Target, a histidine kinase from Bacillota (the sequence may be one domain of it): MTEDELLENASKLTSITNQLKLISRLIENVEYARLSGDEPTVFYQINSGLLGIINEGLVDIQEVIKGVSDEICPD
Starting design, a 76-residue minibinder: NRRRRRIIEILEEMIELAKELLDTQDQLQDVADKMEDDDDDDDDDEYEERFASNLHEMLRIAKKLVDTVEELIDVL

Predicted starting complex, target first:
């Protein structure tokens, strides 16, 4: 694997860690609202499509992981 | 070959964690949908516990996945 290919894979991996950290913060915000008894906020986050956006982000992350795996270990 | 075997193990763990995270997110969505539609007050504590449990599980898996990805970056 060339140096350029190694750098590209490392960049993709760094990007998904940032995306996962963002998703984690969104989840933490929902948990904070729940623990504070703020049911209107929890209800709004669920009904605004937040979980669907998270799902799309996680699917994209899964695809990146698979792609990096195939490039590093082509089976 | 020890390094290559390590990389393969990390990648397999990353793939599994991503699958578990998606599965847990699907369960969270299912619970959220039921909480929205359910008028029966008797079930509120059960759904709230399931909602909280899935939130906590998603956080745990997401943080573990970040750690695992960072480990791969360090090994590469």
């Amino acid at each position: 694997m060339t140096e350029d290919e190694l750098l590209e894979n490392a960049s993709k991996l760094t990007s998904i860690t940032n995306q996962l950290k963002l998703i984690s913060r969104l989840i933490e915000n929902v948990e904070y609202a729940r623990l504070s008894g703020d049911e209107p906020t929890v209800f709004y986050q669920i009904n605004s499509g937040l979980l669907g956006i998270i799902n799309e982000g996680l699917v994209d992350i899964q695809e990146v992981i698979k792609g990096v795996s195939d490039e590093i270990c082509p089976d | 070959n020890r390094r290559r075997r390590r990389i393969i193990e990390i990648l397999e763990e990353m793939i599994e964690l991503a699958k578990e995270l998606l599965d847990t997110q699907d369960q969270l969505q299912d619970v959220a949908d039921k909480m929205e539609d359910d008028d029966d007050d008797d079930d509120d504590d059960e759904y709230e516990e399931r909602f909280a449990s899935n939130l906590h599980e998603m956080l745990r898996i997401a943080k573990k996945l970040v750690d695992t990805v960072e480990e791969l970056i360090d090994v590469l």

The structures, contacts and binding effects described here were all computed; none was measured in a laboratory.

## Mutant 1: Leu65Val

The first substitution was made in the starting design, which served as the initial running best. Binder Leu65, in helix 2, lay against target Leu20 and Ile65. Predicted affinity fell sharply with valine, and the starting design was kept. Val65 still met Leu20 but no longer reached Ile65, and nearby binder residues lost contacts too, including the salt bridge from Glu70 to target Lys21. The shorter side chain probably filled this greasy site less well.

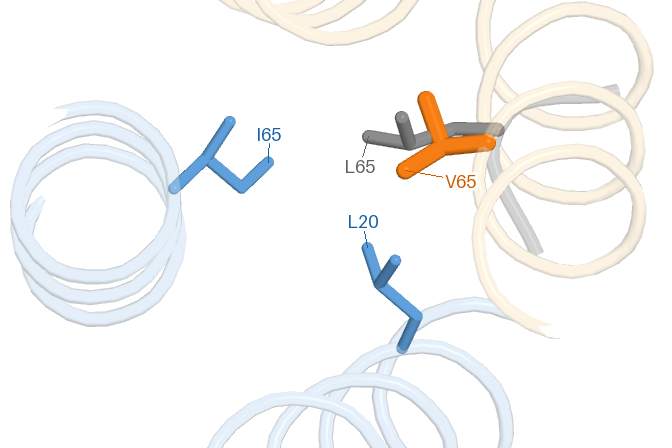
Close-up of Leu65Val with target Leu20 and Ile65; the old side chain is gray, the new one orange and the target's residues blue. These views use one predicted model apiece and draw its polar contacts as dashes; the text goes by what most predictions agree on, which may be fewer bonds.

## Mutant 2: Ile8Val

Binder Ile8, near the start of helix 1, touched target Cys73 at the end of the target chain. Valine in its place was predicted to be harmless, with affinity about level with the running best, which stayed unchanged. Val8 made only marginal contact with Cys73. This contact probably contributed little to begin with.

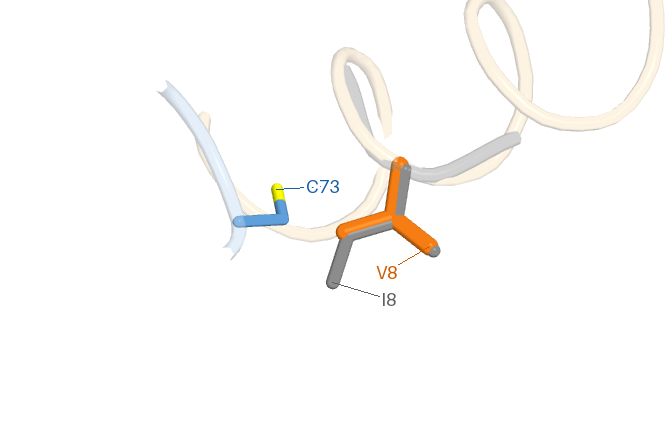
Close-up of Ile8Val beside target Cys73.

## Mutant 3: Val66Ile

Binder Val66, in helix 2, rested on target Thr17, Leu20 and Lys21. Predicted affinity rose with isoleucine, and this mutant became the running best, so Ile66 was carried forward. The new side chain kept Leu20 and Lys21 but gave up Thr17. A larger aliphatic group may have covered the nonpolar surface better, although the contact list alone does not show a gain.

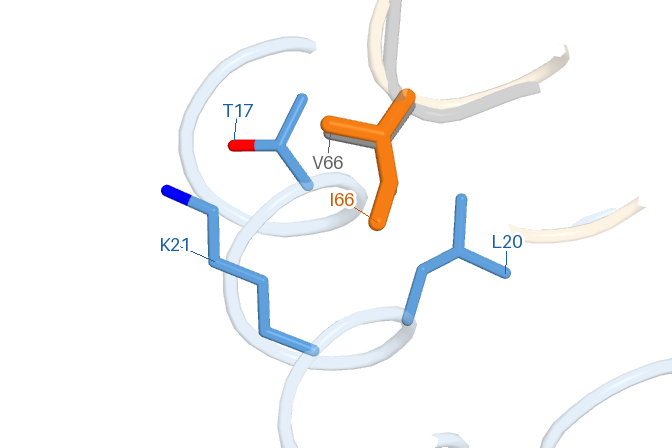
Close-up of Val66Ile with target Thr17, Leu20 and Lys21.

## Mutant 4: Glu48Arg

In the running best, now carrying Ile66, binder Glu48 at the start of helix 2 formed a salt bridge with target Arg34. Reversing its charge left predicted affinity essentially unchanged, and Glu48 was retained. Arg48 paired with target Glu39 instead. One salt bridge had replaced another, which may be why the balance held.

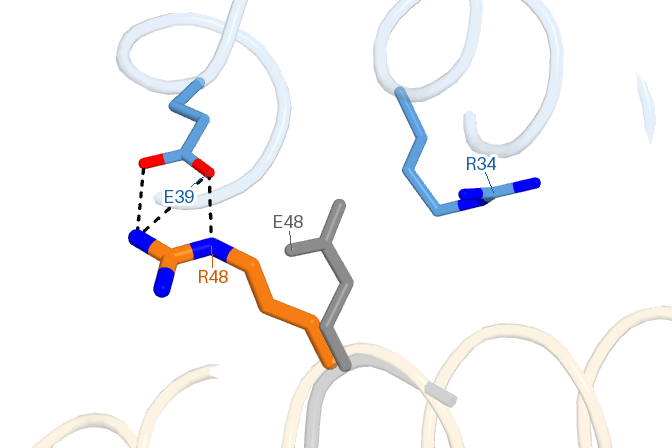
Close-up of Glu48Arg with target Arg34 and Glu39.

## Mutant 5: Phe51Glu

Binder Phe51, in helix 2, sat among target Val30, Arg34, Val42 and Ile46. Glutamate here was predicted to be harmful, and the running best stood. Glu51 touched only Ile46, and binder Ala32 lost its own contact with that residue. A charged side chain is a poor substitute for an aromatic ring in a largely nonpolar pocket, which likely explains the loss.

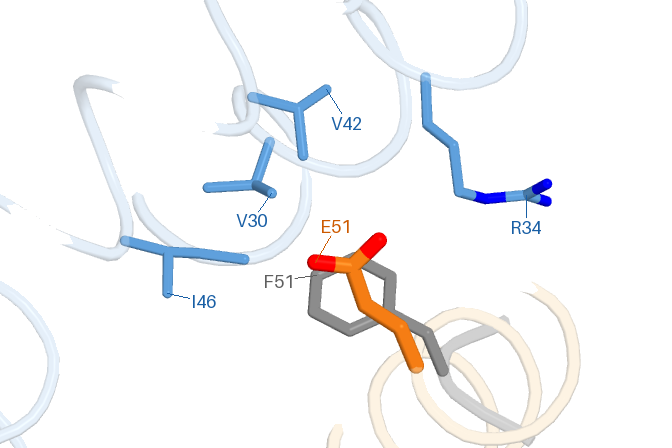
Close-up of Phe51Glu with target Val30, Arg34, Val42 and Ile46.

## Mutant 6: Phe51Asp

The same phenylalanine, with the same four target neighbors, was next exchanged for aspartate. This mutant underperformed the running best in silico by a wide margin and was dropped. Asp51 held no lasting contact with the target. Like glutamate it is charged, but it is also shorter, so it probably had even less means of replacing the lost nonpolar contacts.

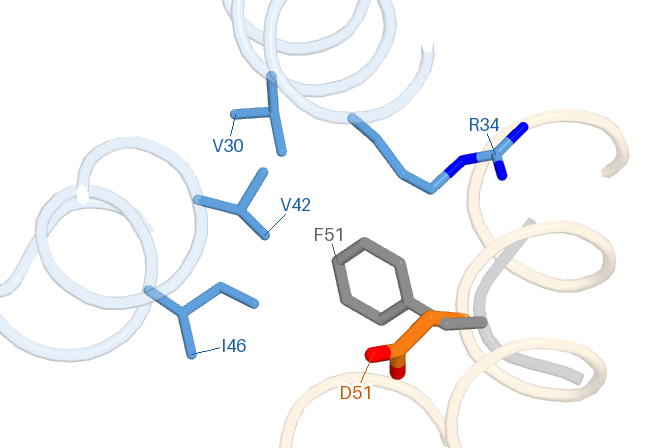
Close-up of Phe51Asp with target Val30, Arg34, Val42 and Ile46.

## Mutant 7: Leu55Arg

One helical turn further on, binder Leu55 contacted target Ile27, Val30 and Glu31. Arginine was expected to hurt badly, and leucine was kept. Arg55 did gain a salt bridge with Glu31, but it lost Val30, and binder Leu28, Ala32 and Phe51 each lost a contact. The new charge pair apparently could not repay the cost of placing a charged group at a mostly nonpolar site.

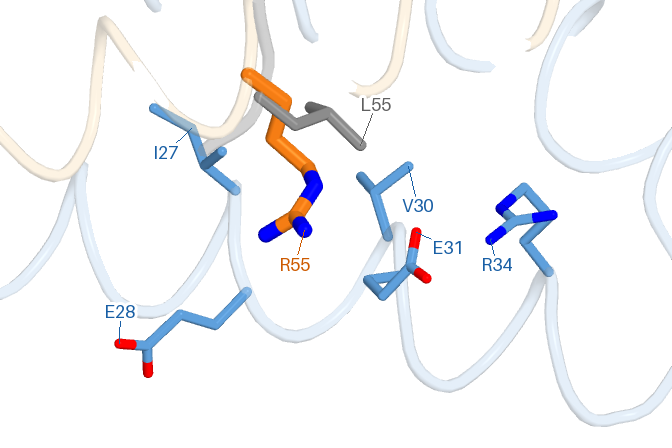
Close-up of Leu55Arg with target Ile27, Glu28, Val30, Glu31 and Arg34.

## Mutant 8: Leu76Phe

Leu76, the binder's last residue, lies in a loop and touched target Leu6 and Ile72. With phenylalanine, predicted affinity was far lower, and the running best was unchanged. Phe76 actually met more of the target: Leu6, Asn9, Ala10, Leu13 and Ile72. Those added contacts do not explain the drop; the ring's bulk may have strained the surroundings.

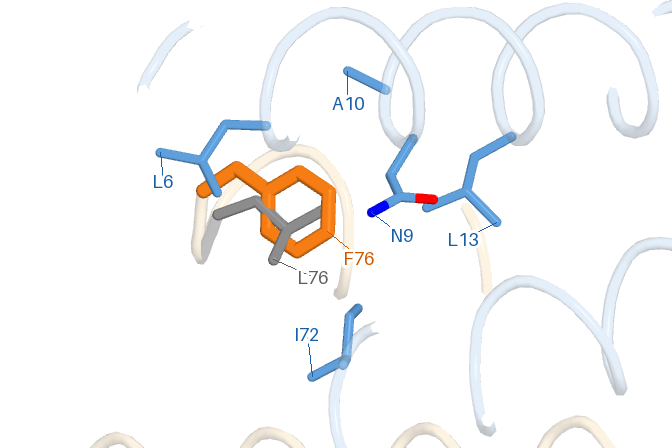
Close-up of Leu76Phe with target Leu6, Asn9, Ala10, Leu13 and Ile72.

## Mutant 9: Leu76Ile

The same terminal leucine, again starting from contacts with target Leu6 and Ile72, was changed to isoleucine. Predicted affinity held steady, and the running best remained as it was. Ile76 kept Leu6 and exchanged Ile72 for Ala10. The two side chains are equal in size and both aliphatic, which fits the neutral result.

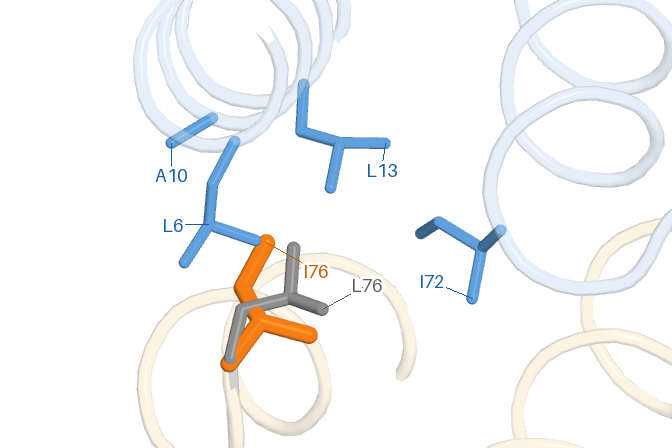
Close-up of Leu76Ile with target Leu6, Ala10, Leu13 and Ile72.

## Mutant 10: Val69Trp

Binder Val69, in helix 2, was in contact with target Leu13, Ile16 and Thr17. Tryptophan was predicted to be strongly harmful, and valine was retained. The model could not place the new side chain with confidence, so its contacts cannot be read reliably. A likely reason is that so large a ring system did not fit where valine had been.

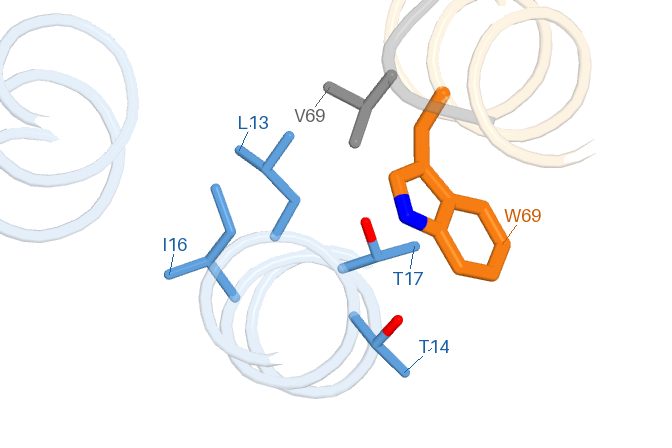
Close-up of Val69Trp with target Leu13, Thr14, Ile16 and Thr17.

## Mutant 11: Arg4Tyr

Binder Arg4, close to the start of helix 1, made only slight contact with target Ile72 and Cys73. Tyrosine neither raised nor lowered predicted affinity noticeably, and the running best was kept. Tyr4 settled against Cys73. One more contact at this edge of the interface seems to have counted for little.

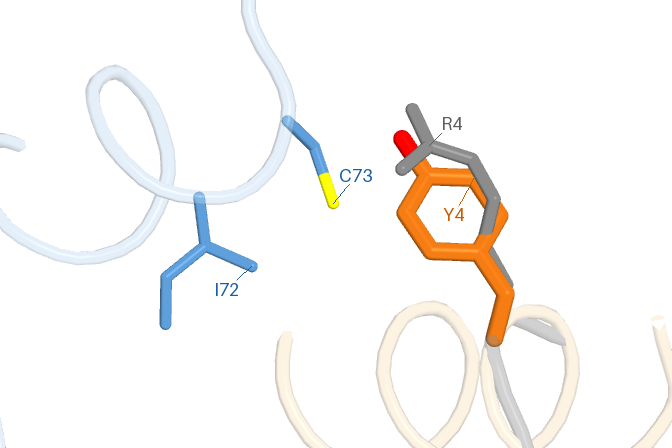
Close-up of Arg4Tyr with target Ile72 and Cys73.

## Mutant 12: His56Arg

Binder His56, in helix 2, both contacted target Glu31 and hydrogen-bonded to it. Predicted affinity fell when arginine took its place, and histidine stayed. Arg56 formed a salt bridge with Glu31 but also came near target Arg34, which carries the same charge. That repulsion may have offset the new attraction.

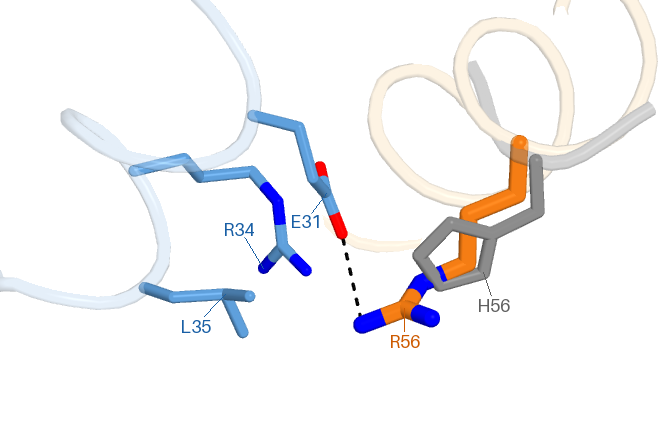
Close-up of His56Arg with target Glu31, Arg34 and Leu35.

## Mutant 13: Glu70Lys

Binder Glu70, in helix 2, formed a salt bridge with target Lys21. Lysine was nevertheless predicted to be harmless, matching the running best without replacing it. Lys70 faced Lys21 with like charge. Since losing an attraction and gaining a repulsion changed so little, this charge pair probably contributes weakly.

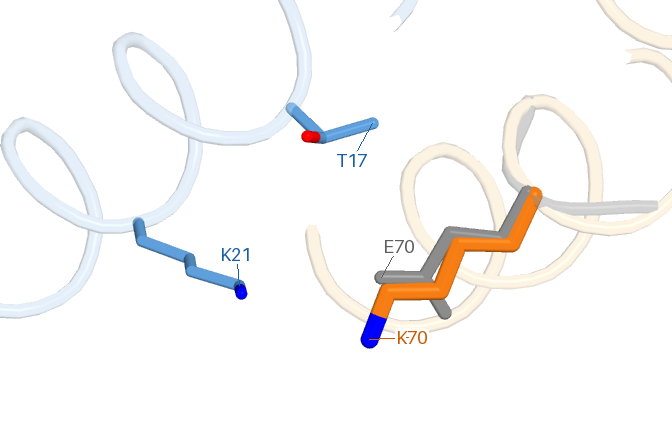
Close-up of Glu70Lys with target Thr17 and Lys21.

## Mutant 14: Ala18Tyr

Binder Ala18, in helix 1, touched target Gln62. Tyrosine was expected to hurt severely, and alanine was kept. The new side chain hydrogen-bonded to the target backbone at Leu58, Val59 and Gln62, and also reached Ile61 and Ile65. Meanwhile binder Leu22, Leu65 and Val69 each lost a contact. The much larger residue may have disturbed its neighbors more than its own contacts could repay.

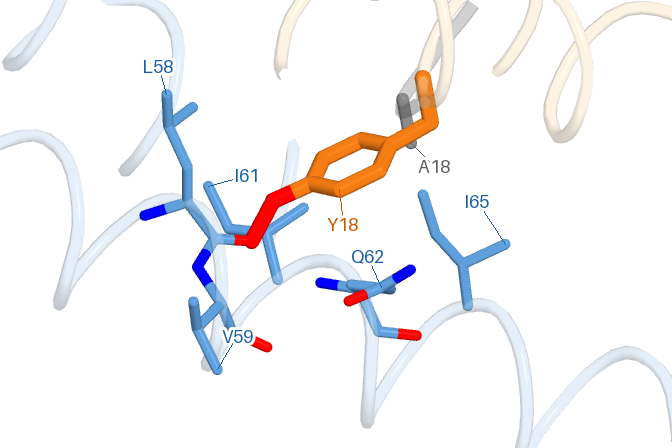
Close-up of Ala18Tyr with target Leu58, Val59, Ile61, Gln62 and Ile65.

## Mutant 15: Leu59Phe

Binder Leu59, in helix 2, lay against target Ser24, Ile27 and Glu28. Phenylalanine underperformed markedly in silico, leaving the running best in place. Phe59 touched the same three residues, so the contacts do not account for the fall. The ring's different size and shape may have suited the site less well.

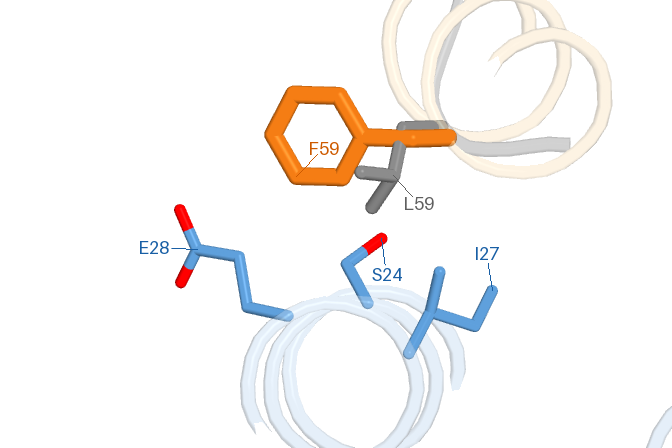
Close-up of Leu59Phe with target Ser24, Ile27 and Glu28.

## Mutant 16: Ala62Ile

Binder Ala62, in helix 2, made only glancing contact with target Ser24. Isoleucine outperformed it in silico, and the mutant became the running best, now carrying both Ile62 and Ile66. Ile62 rested on target Leu20 as well as Ser24. The larger aliphatic side chain probably covered nonpolar surface that alanine was too small to reach.

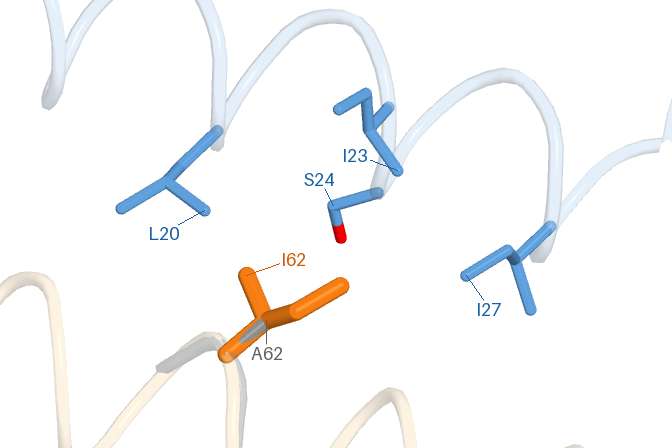
Close-up of Ala62Ile with target Leu20, Ile23, Ser24 and Ile27.

## Mutant 17: His56Arg

With Ile62 now in place, the histidine that hydrogen-bonded to target Glu31 was again changed to arginine. This time the substitution was predicted to be harmless, though no improvement, and His56 was retained. Arg56 again combined a salt bridge to Glu31 with like charge near Arg34. The contacts do not show why the earlier penalty disappeared; the effect may depend on the background or simply be small.

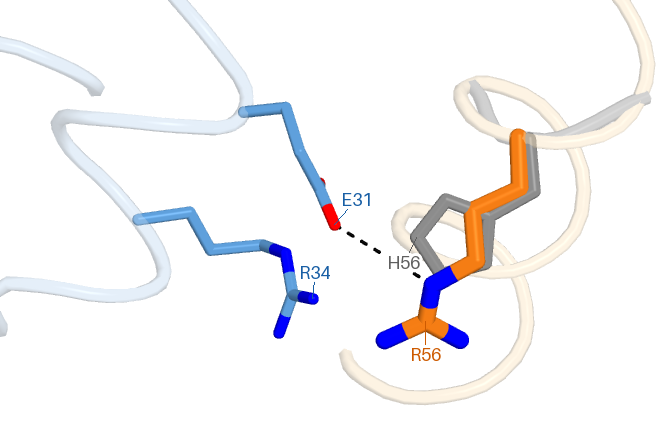
Close-up of His56Arg, made alongside Ile62, with target Glu31 and Arg34.

## Mutant 18: Met14Lys

Binder Met14, in helix 1, contacted target Ile65. Predicted affinity dropped steeply with lysine, and methionine was kept. Lys14 still touched Ile65, while several contacts elsewhere shifted, some gained and some lost. Setting a charged group against a nonpolar residue is the likeliest cause.

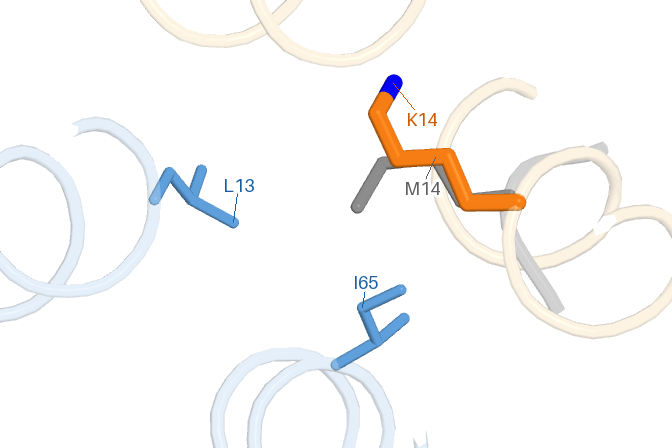
Close-up of Met14Lys with target Leu13 and Ile65.

## Final design

The best design overall was the starting sequence with Val66Ile/Ala62Ile. Its predicted affinity was far higher than that of the start, and its interface was modelled with confidence.

Final design: NRRRRRIIEILEEMIELAKELLDTQDQLQDVADKMEDDDDDDDDDEYEERFASNLHEMLRIIKKLIDTVEELIDVL

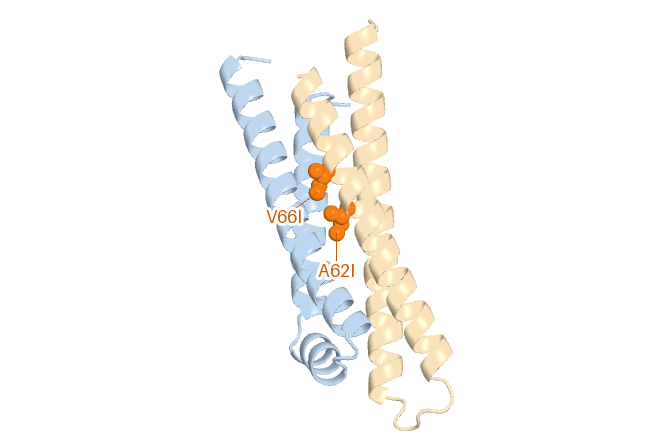
The whole final complex, with the target pale blue, the binder pale orange and the side chains that differ from the start shown as orange spheres.

## What this target wants from a binder

The predictions favor two binder helices that present a nonpolar face to the target's helices. In helix 2, that face runs through positions 51, 55, 59, 62, 65, 66 and 69. Position 51 favors phenylalanine over acidic residues, and 55 favors leucine over arginine, even where arginine can form a salt bridge. Leucine is preferred to valine at 65 and to phenylalanine at 59. Isoleucine is favored at 62 and 66, near target Leu20, where each substitution helped when made alone.

Size needs as much care as polarity. Filling out small aliphatic residues helped at 62 and 66, yet tyrosine at 18, tryptophan at 69 and phenylalanine at 76 were all predicted to be strongly harmful. More contacts did not guarantee a better design. Position 76 did accept isoleucine in place of leucine.

In helix 1, position 14 favors methionine over lysine. Positions 4 and 8, near the end of the target chain, appear tolerant. Gln25 hydrogen-bonds to target Asn55 and to the backbone of Leu51, but it was never varied, so its importance remains open.

Charge matters less at the rim. Position 48 accepted either sign, having an oppositely charged target partner for each, and 70 accepted lysine despite facing Lys21. At 56, histidine is the safer choice, since arginine was harmful in one background and neutral in another. Above all, the predictions advise against placing charge in the nonpolar face or forcing large rings into sites held by small or branched residues.